# A nanobody against an ASCH domain protein

The target is an ASCH domain-containing protein from Morganella morganii, and the sequence used here may cover just one domain of it.

Target sequence: MKDRIKFSDEMLDAVIDGRKTQTRRLIEPQPSAGTEVSVVNKTFPYKLTDGTIPFADKDGCEKGMLKVISVHIHSIHDISTADAIAEGFDKKSPRHSFMQEWINIYGAHNWIENPWVWVIEFKQIQEG

Starting nanobody (VHH) sequence: EVQLVESGGGLVQAGGSLRLSCVASGITLANSILAWYRQPPGNERDWVATIQPGYTDYADSVKGRFTVSRDNAKNTLYLQMNSLEPEDTATYYCWDSTKKIWGQGTLVTVSS

A model of the two together, with the target as the first chain:
């Protein structure tokens, strides 16, 4: 299990600034059609301790702690404008900016196929 | 060699229509994530529309006026632009997000 959530430099800044409160992560392996949500949820790859997990830069250097508010499963194309803003894309065309970054991280096929993703909702725990 | 070539730009009166084409060579567009961008004079390149199988999306400023489509048999991406406004004046580019390839651009000028 993963003991921290890593972010790119831009997304790390968004988390620290409080602009980013959601992150989507590709479910690996993708569930077969008809698989129950309860079965898929057992594959959640992050180790939470009292609903918290460290967050880090791309190199794994810890920058703080997140309180995980919820985890649910979503197909990637169902992302709303509000969701894309919560992902830290609060510029002009948030959904499009999210798509571009998703393709950069996971490749174009992982947008085209409309895969299932973990949606992790969180807030930064302020030190203390 | 992979190329995207836009055409169909020109001068049009406000309220008019144009259809832009983007013809691909050296690649097949059928399963690509394709987009239109535009660059107004003196400004940055702005996203306009995206299309792939089963998915389309539009910038708010063009929604309802512009329609992106593709013809797989002709390996061509289209942008139908209706109810054109002077603010739509820009160089329009097609973009293949899958192959990370830009076209050369076609100029659209909308006069009042």
């Amino acid at each position: 299990m993963k003991d921290r959530i890593k972010f790119s430099d831009e997304m790390l800044d968004a988390v620290i600034d409080g602009r980013k409160t959601q992150t989507r992560r590709l479910i690996e392996p993708q569930p077969s059609a008809g698989t129950e949500v309860s079965v898929v949820n057992k594959t959640f790859p992050y180790k939470l301790t009292d609903g918290t997990i460290p967050f880090a830069d791309k190199d794994g250097c810890e920058k703080g702690m997140l309180k995980v508010i919820s985890v649910h499963i979503h197909s990637i194309h169902d992302i709303s404008t509000a969701d894309a803003i919560a992902e830290g894309f609060d510029k002009k065309s948030p959904r499009h900016s999210f798509m571009q970054e998703w393709i950069n991280i996971y490749g174009a096929h992982n947008w085209i196929e409309n895969p299932w993703v973990w949606v992790i909702e969180f807030k930064q725990i302020q030190e203390g | 060699e992979v190329q995207l070539v836009e055409s169909g730009g020109g001068l049009v009166q406000a309220g008019g229509s144009l259809r832009l084409s983007c013809v691909a060579s050296g690649i097949t567009l059928a399963n690509s994530i394709l987009a239109w961008y535009r660059q107004p004079p003196g400004n940055e390149r702005d996203w306009v529309a995206t299309i792939q199988p089963g998915y389309t999306d539009y910038a708010d400023s063009v929604k309802g006026r512009f329609t992106v489509s593709r013809d797989n048999a002709k390996n061509t991406l289209y942008l139908q632009m209706n109810s054109l406004e002077p603010e739509d004046t820009a160089t329009y580019y097609c973009w293949d997000s899958t192959k990370k390839i830009w076209g050369q651009g076609t100029l659209v000028t909308v006069s009042s």

Residues are numbered sequentially along each chain, not by an antibody scheme. The site on the target is mostly helical. It combines a hydrophobic patch (M99, I103, A108, W111 and I112) with the more polar H77, R95, H96 and Q100, plus S93 in a loop. All structures and outcomes below are computed, so each effect on binding is a prediction and not a measurement.

In the starting nanobody, I33 in CDR1 rests on the hydrophobic patch. In CDR2, T50 meets target H96 and M99, Q52 meets W111 and I112, Y55 lies against H77 and W111, and D57 pairs with R95. Framework residues Y37 and W47 both hydrogen-bond to target H96. Each candidate makes one substitution in the running best, initially this starting design, and is compared with it.

## CDR1 and the hydrophobic patch

The first candidate, I33F, ranks far lower. The binder's isoleucine touches all of the target's hydrophobic patch, whereas with phenylalanine the complex cannot be modelled with confidence. Both side chains are nonpolar, so the likely difficulty is fitting a broad, rigid ring into this space.

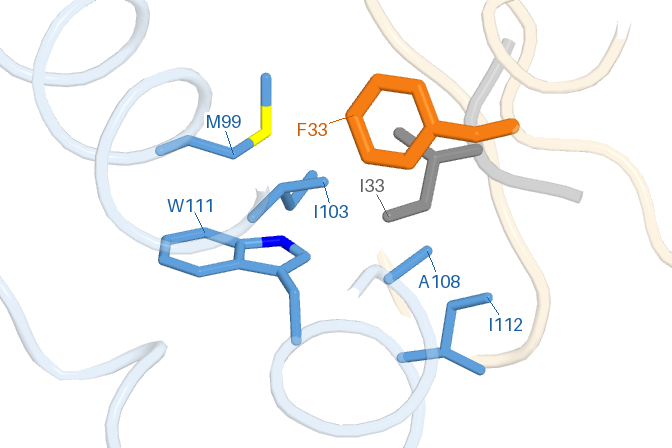
I33F beside target M99, I103, A108, W111 and I112, with the old side chain in gray, the new one in orange and target residues in blue. Throughout, dashed lines are the polar contacts of just the one model drawn; the text counts only contacts that most of the models share.

I33Y also ranks far lower. Again no reliable binding arrangement emerges, leaving no new contacts to inspect. Tyrosine presumably shares phenylalanine's shape problem, and it brings a hydroxyl to a surface with few polar partners.

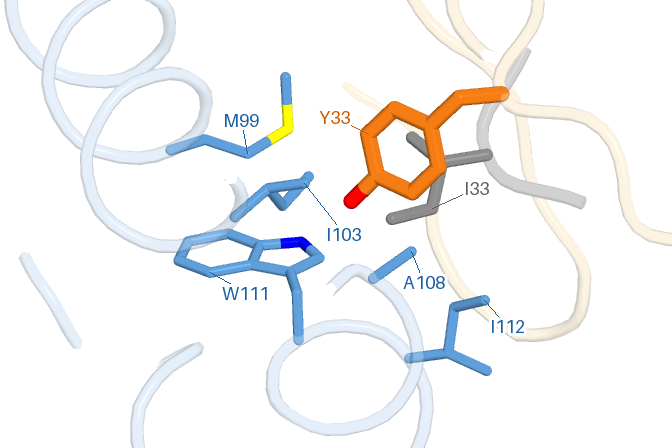
I33Y with target M99, I103, A108, W111 and I112.

## Polar positions in CDR2 and CDR3

Q52R ranks about level with the running best and is not kept. The binder's glutamine hydrogen-bonds to target W111 and the backbone of I112, and also leans against I112. Arginine retains only that packing. The nanobody docks differently here, so the tie does not show that the two residues are interchangeable in one pose.

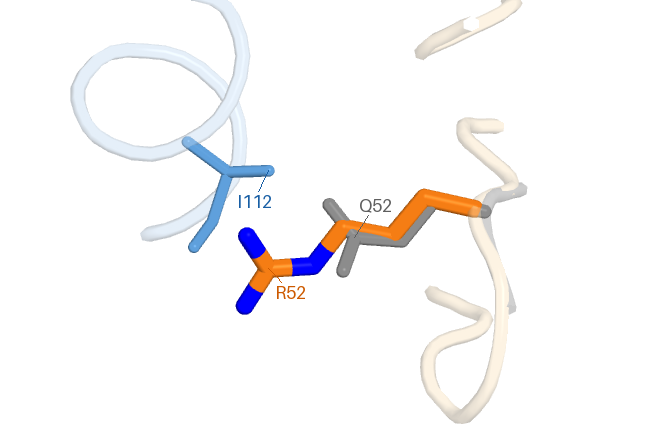
Q52R near target I112, with the old binder laid onto the new pose.

In CDR3, K100R leaves the ranking essentially unchanged. Lysine has no consistent partner on the target, while arginine forms a hydrogen bond to target N104. Such a bond may do little more than replace one to water, and lysine stays.

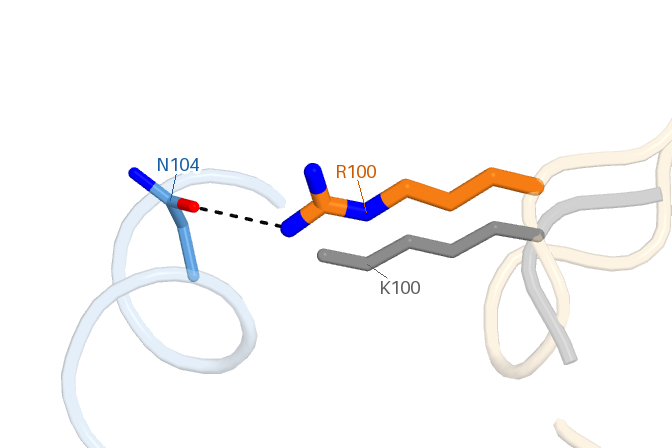
K100R and target N104.

With D57W, the candidate ranks far lower. Aspartate forms a salt bridge with target R95, and the tryptophan version has no dependable pose. Lost charge and added bulk are both plausible causes, which this substitution cannot separate.

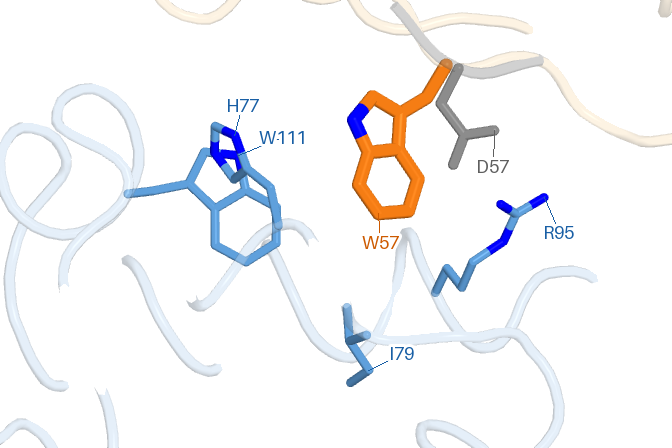
D57W among target H77, I79, R95 and W111.

S97T ranks higher and becomes the running best. Serine at this CDR3 position makes no lasting contact, whereas threonine just grazes target I103. Its extra methyl group may offer a little nonpolar surface to the patch, although so light a contact is only a tentative explanation.

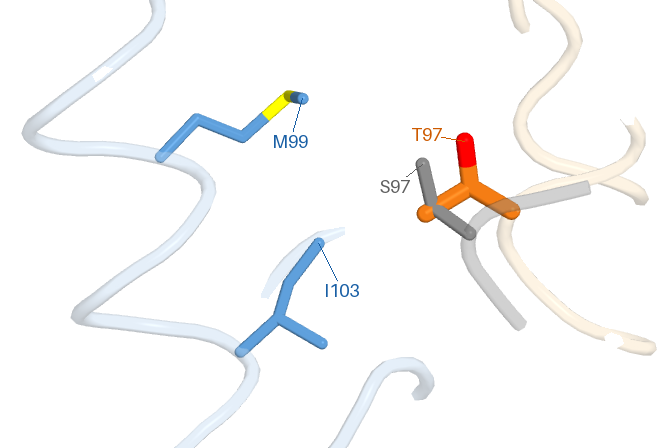
S97T with target M99 and I103.

## The surface around target W111

Y55M, made with T97 in place, ranks far lower. The binder's tyrosine lies against target H77 and W111, but methionine reaches only H77. Binder Q52 also changes partners, gaining hydrogen bonds to H77 and W111 and losing the one to the I112 backbone. A flexible chain seems a poor substitute for a flat ring against these aromatic residues.

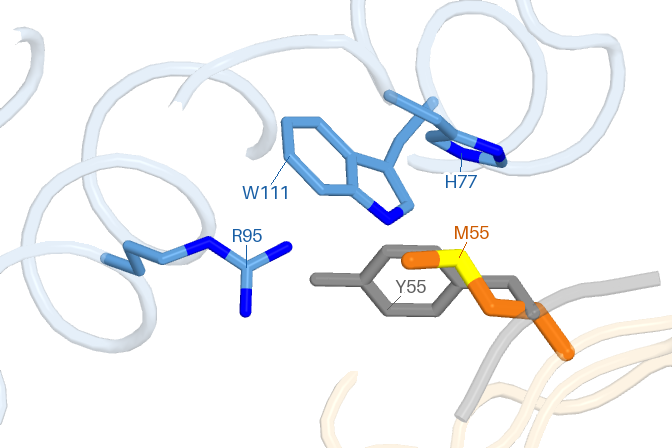
Y55M with target H77, R95 and W111.

The I33L candidate ranks higher, so L33 joins T97 in the running best. Just before the substitution, isoleucine touches target M99, W111 and I112; leucine touches only W111 and I112. Binder Q52 gains packing against target H77, while the framework loses a salt bridge from D46 to target K92 and a hydrogen bond from W47 to target H96. These contacts do not readily explain the gain. Leucine has the same volume but branches farther from the backbone, which may let it sit more comfortably.

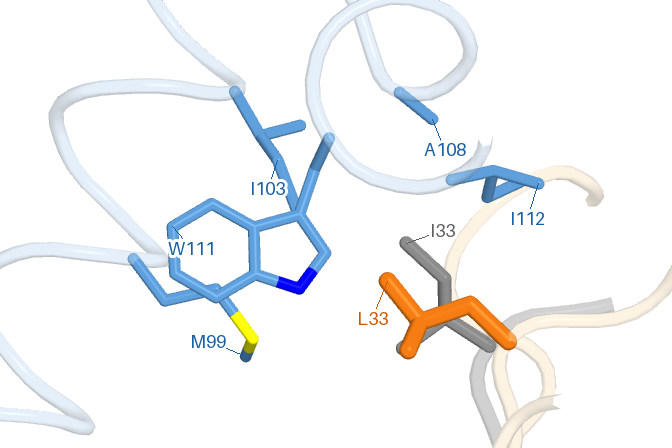
I33L beside target M99, I103, A108, W111 and I112.

L33M ranks far lower. Methionine keeps leucine's contacts with target W111 and I112 and adds M99 and I103. The salt bridge from binder D46 to target K92 returns, and binder Q52 leaves target H77. Touching more residues is evidently not enough; position 33 may prefer a compact, branched side chain to a longer, flexible one.

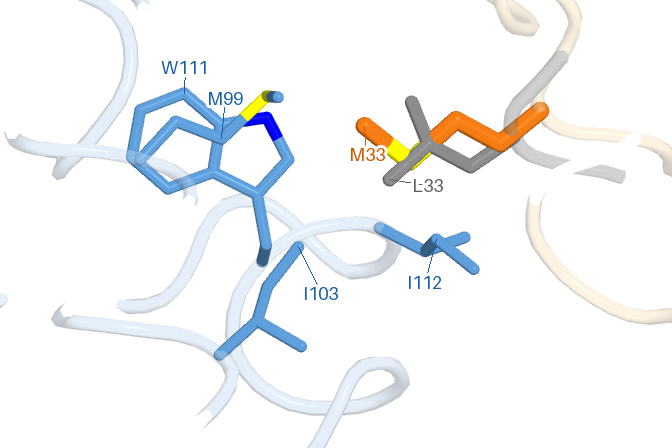
L33M with target M99, I103, W111 and I112.

## CDR2 between target R95 and I112

Substituting D57Q gives a candidate that ranks far lower. Glutamine rests against target R95 but cannot form aspartate's salt bridge. Binder L33 gains contact with target M99, W47 regains its hydrogen bond to target H96, and the positive binder K63 is no longer close to R95. Apparently none of this makes up for replacing the short, charged side chain.

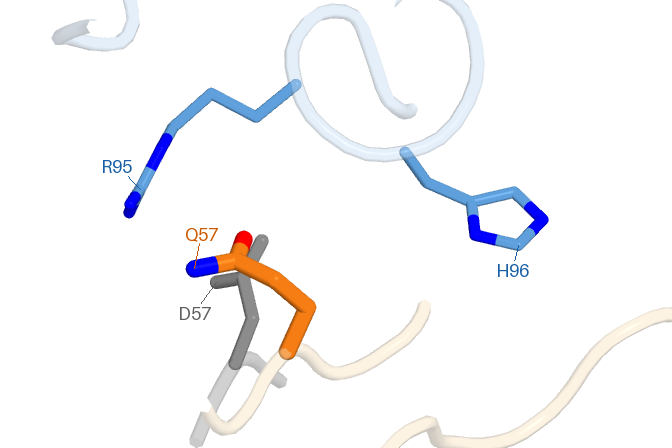
D57Q with target R95 and H96.

Q52E ranks far lower as well. In the running best, glutamine sits against target H77 and I112 and hydrogen-bonds to the I112 backbone. With glutamate, the nanobody's placement is uncertain. The two side chains have nearly the same shape, which points to the negative charge or the loss of the amide's hydrogen-bond donor.

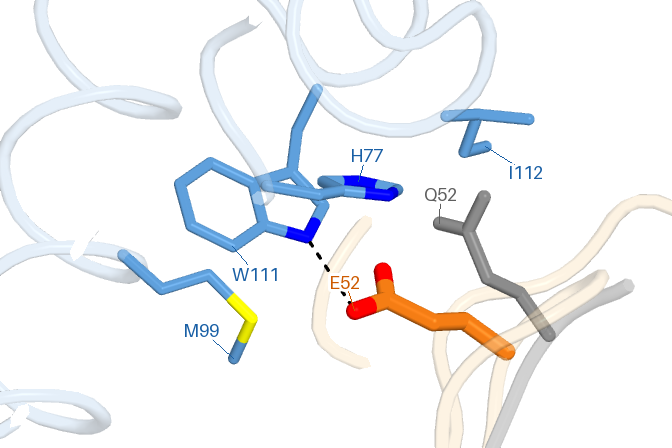
Q52E among target H77, M99, W111 and I112.

Y55W ranks about the same as the running best, and tyrosine is retained. Tryptophan preserves the contacts with target H77 and W111 and also reaches M99. Set beside Y55M, this suggests that an aromatic face spanning H77 and W111 is what counts, with little to gain from a larger ring.

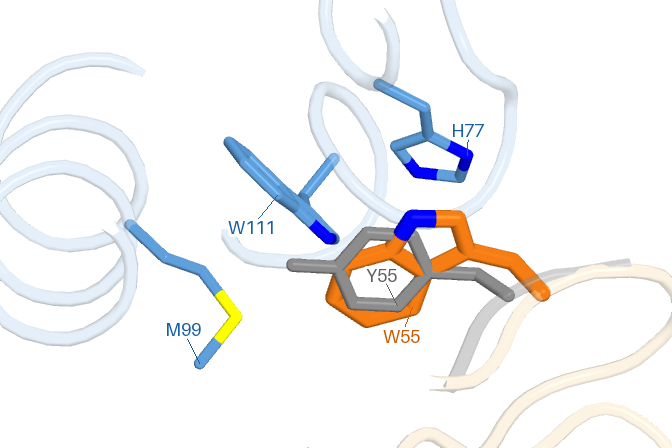
Y55W with target H77, M99 and W111.

D57N ranks lower, though less severely than D57Q. Asparagine replaces the salt bridge to target R95 with a hydrogen bond. Binder Y37 loses its hydrogen bond to target H96, and binder K63 is no longer near R95. Keeping aspartate's length probably preserves some of the geometry, while a neutral amide offers arginine less attraction.

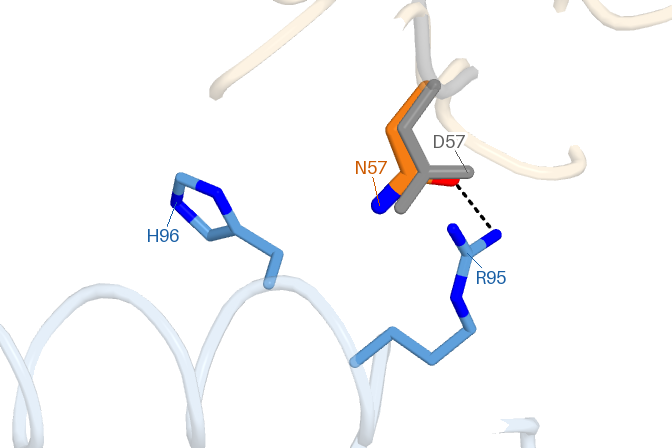
D57N beside target R95 and H96.

The Q52D candidate ranks far lower. Aspartate still touches target I112 but lacks glutamine's hydrogen bond to its backbone and the contact with H77. Shorter reach may contribute, but since glutamate also fares badly, negative charge looks unwelcome here.

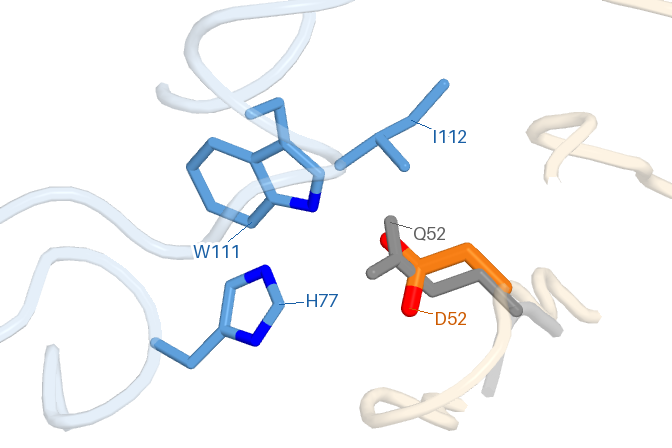
Q52D with target H77, W111 and I112.

With Y55N, the design ranks far lower. Tyrosine's packing against target H77 and W111 disappears, and asparagine finds no stable partner. The effect spreads: binder L33 loses target W111, and Q52 loses both H77 and its bond to the I112 backbone. New hydrogen bonds from binder Y37, W47 and Q52 to target Q100, H96 and W111, respectively, do not compensate. The ring may therefore help seat its neighbours too.

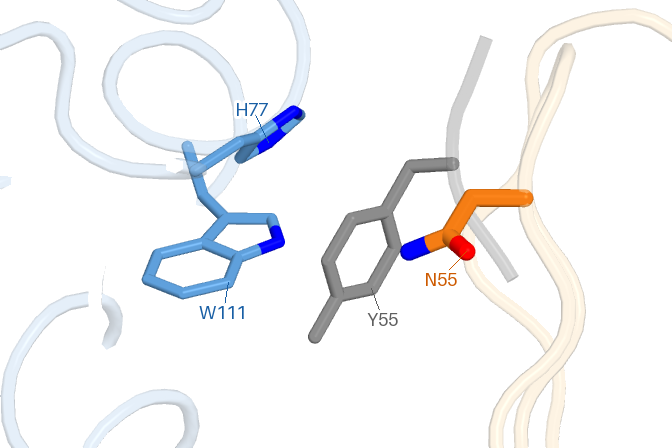
Y55N with target H77 and W111.

D57E ranks far lower. Glutamate keeps the salt bridge to target R95 and adds packing against it, while binder Q52 loses target H77 and binder K63 is no longer beside R95. The contacts alone do not account for so large a drop. Glutamine fares similarly, however, which suggests that an extra methylene disturbs the spacing between CDR2 and the target even when the charge is preserved.

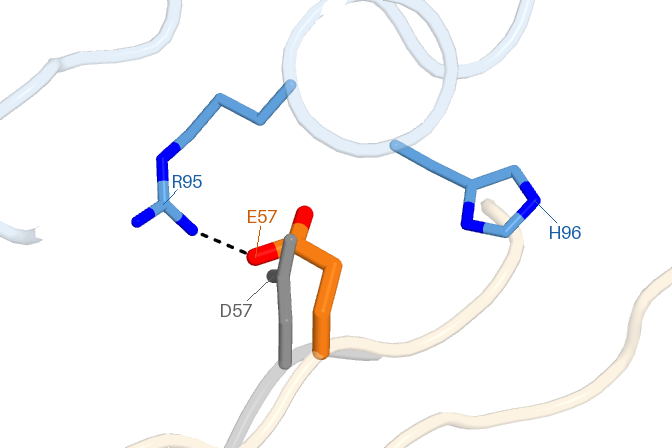
D57E next to target R95 and H96.

T50M, too, ranks far lower. The binder's threonine sits against target M99, whereas methionine only brushes M99 and W111. Binder Q52 loses target H77, and the salt bridge between binder D46 and target K92 reappears. L33M produces the same pair of changes, so a longer side chain at either position may nudge the nanobody out of its preferred seat.

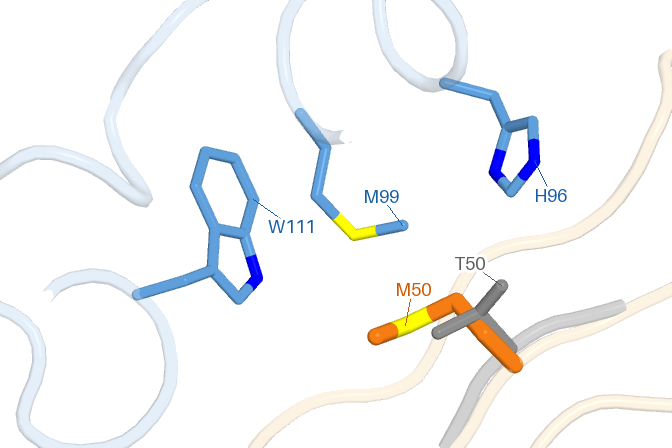
T50M with target H96, M99 and W111.

Q52L ranks lower. Leucine maintains contact with target I112 but loses H77, and its side chain cannot hydrogen-bond to the I112 backbone as glutamine's does. The drop is smaller than with either acidic residue, consistent with a partly nonpolar setting that tolerates a hydrocarbon better than a carboxylate.

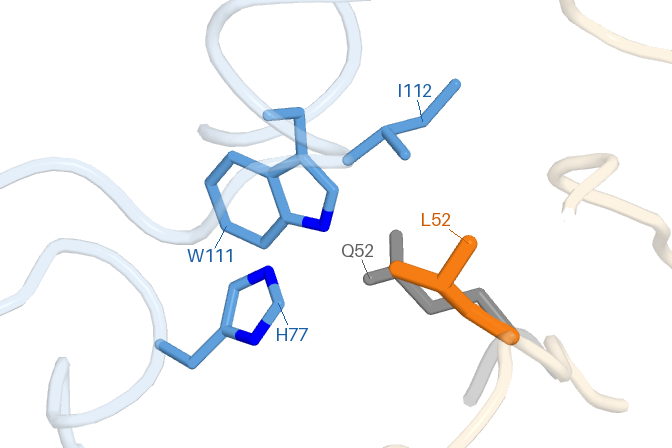
Q52L beside target H77, W111 and I112.

## CDR3 and target H96, M99 and I103

T97Y ranks higher and is carried forward. Where threonine only skims target I103, tyrosine packs against both M99 and I103 and hydrogen-bonds to H96. Its chemistry appears to match this mixed stretch of helix, offering a ring for the nonpolar side chains and a hydroxyl for the histidine.

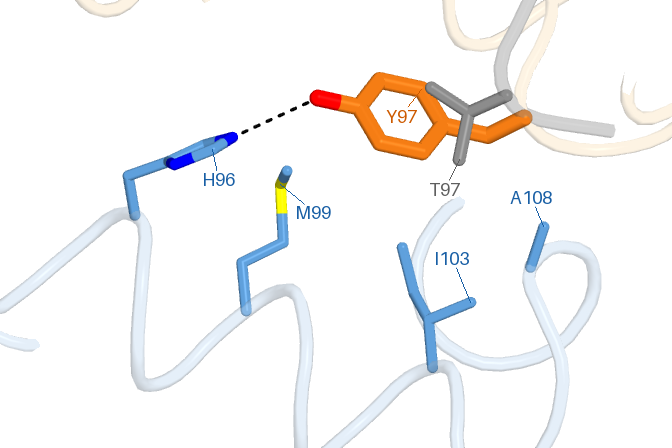
T97Y with target H96, M99, I103 and A108.

## The interface as a whole

The best design overall carries I33L and S97Y, the latter reached by way of threonine. It ranks far higher than the starting nanobody, and its interface is predicted with confidence.

Final sequence: EVQLVESGGGLVQAGGSLRLSCVASGITLANSLLAWYRQPPGNERDWVATIQPGYTDYADSVKGRFTVSRDNAKNTLYLQMNSLEPEDTATYYCWDYTKKIWGQGTLVTVSS

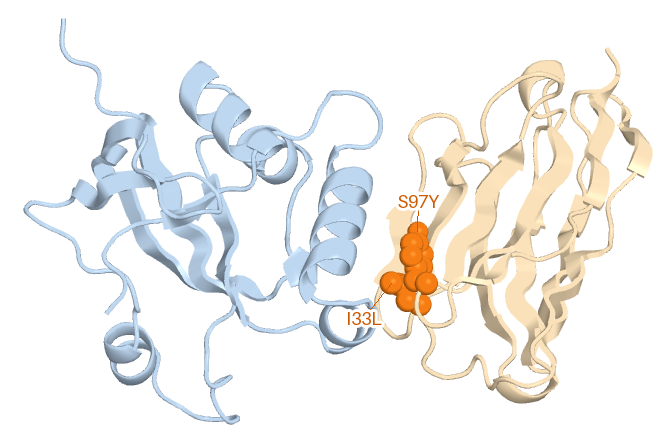
The whole final complex, with the target in pale blue, the binder in pale orange and the side chains that differ from the start as orange spheres.

The predictions favor a binder that covers the target's hydrophobic patch with two different shapes. Position 33 does best with a compact, branched leucine against target W111 and I112. Position 97 has room for a tyrosine that spans target M99 and I103 and bonds to H96. Framework Y37 and W47 also meet H96, although no substitution tests their importance.

In CDR2, the predictions favor a small threonine at 50 against target M99, and glutamine at 52 for its packing and its hydrogen bond to the target's I112 backbone; arginine ties there, but in a different pose. Position 55 calls for an aromatic ring, tyrosine or tryptophan, across target H77 and W111. Position 57 calls for aspartate, whose short length and negative charge both appear to suit target R95.

The changes predicted to weaken binding are aromatic rings at 33, methionine at 33 or 50, acidic residues or leucine at 52, loss of the ring at 55, and longer or neutral side chains at 57. Extra contacts alone are an unreliable guide on this target, where the modelled interface favors side chains whose shape, length and charge match their particular position.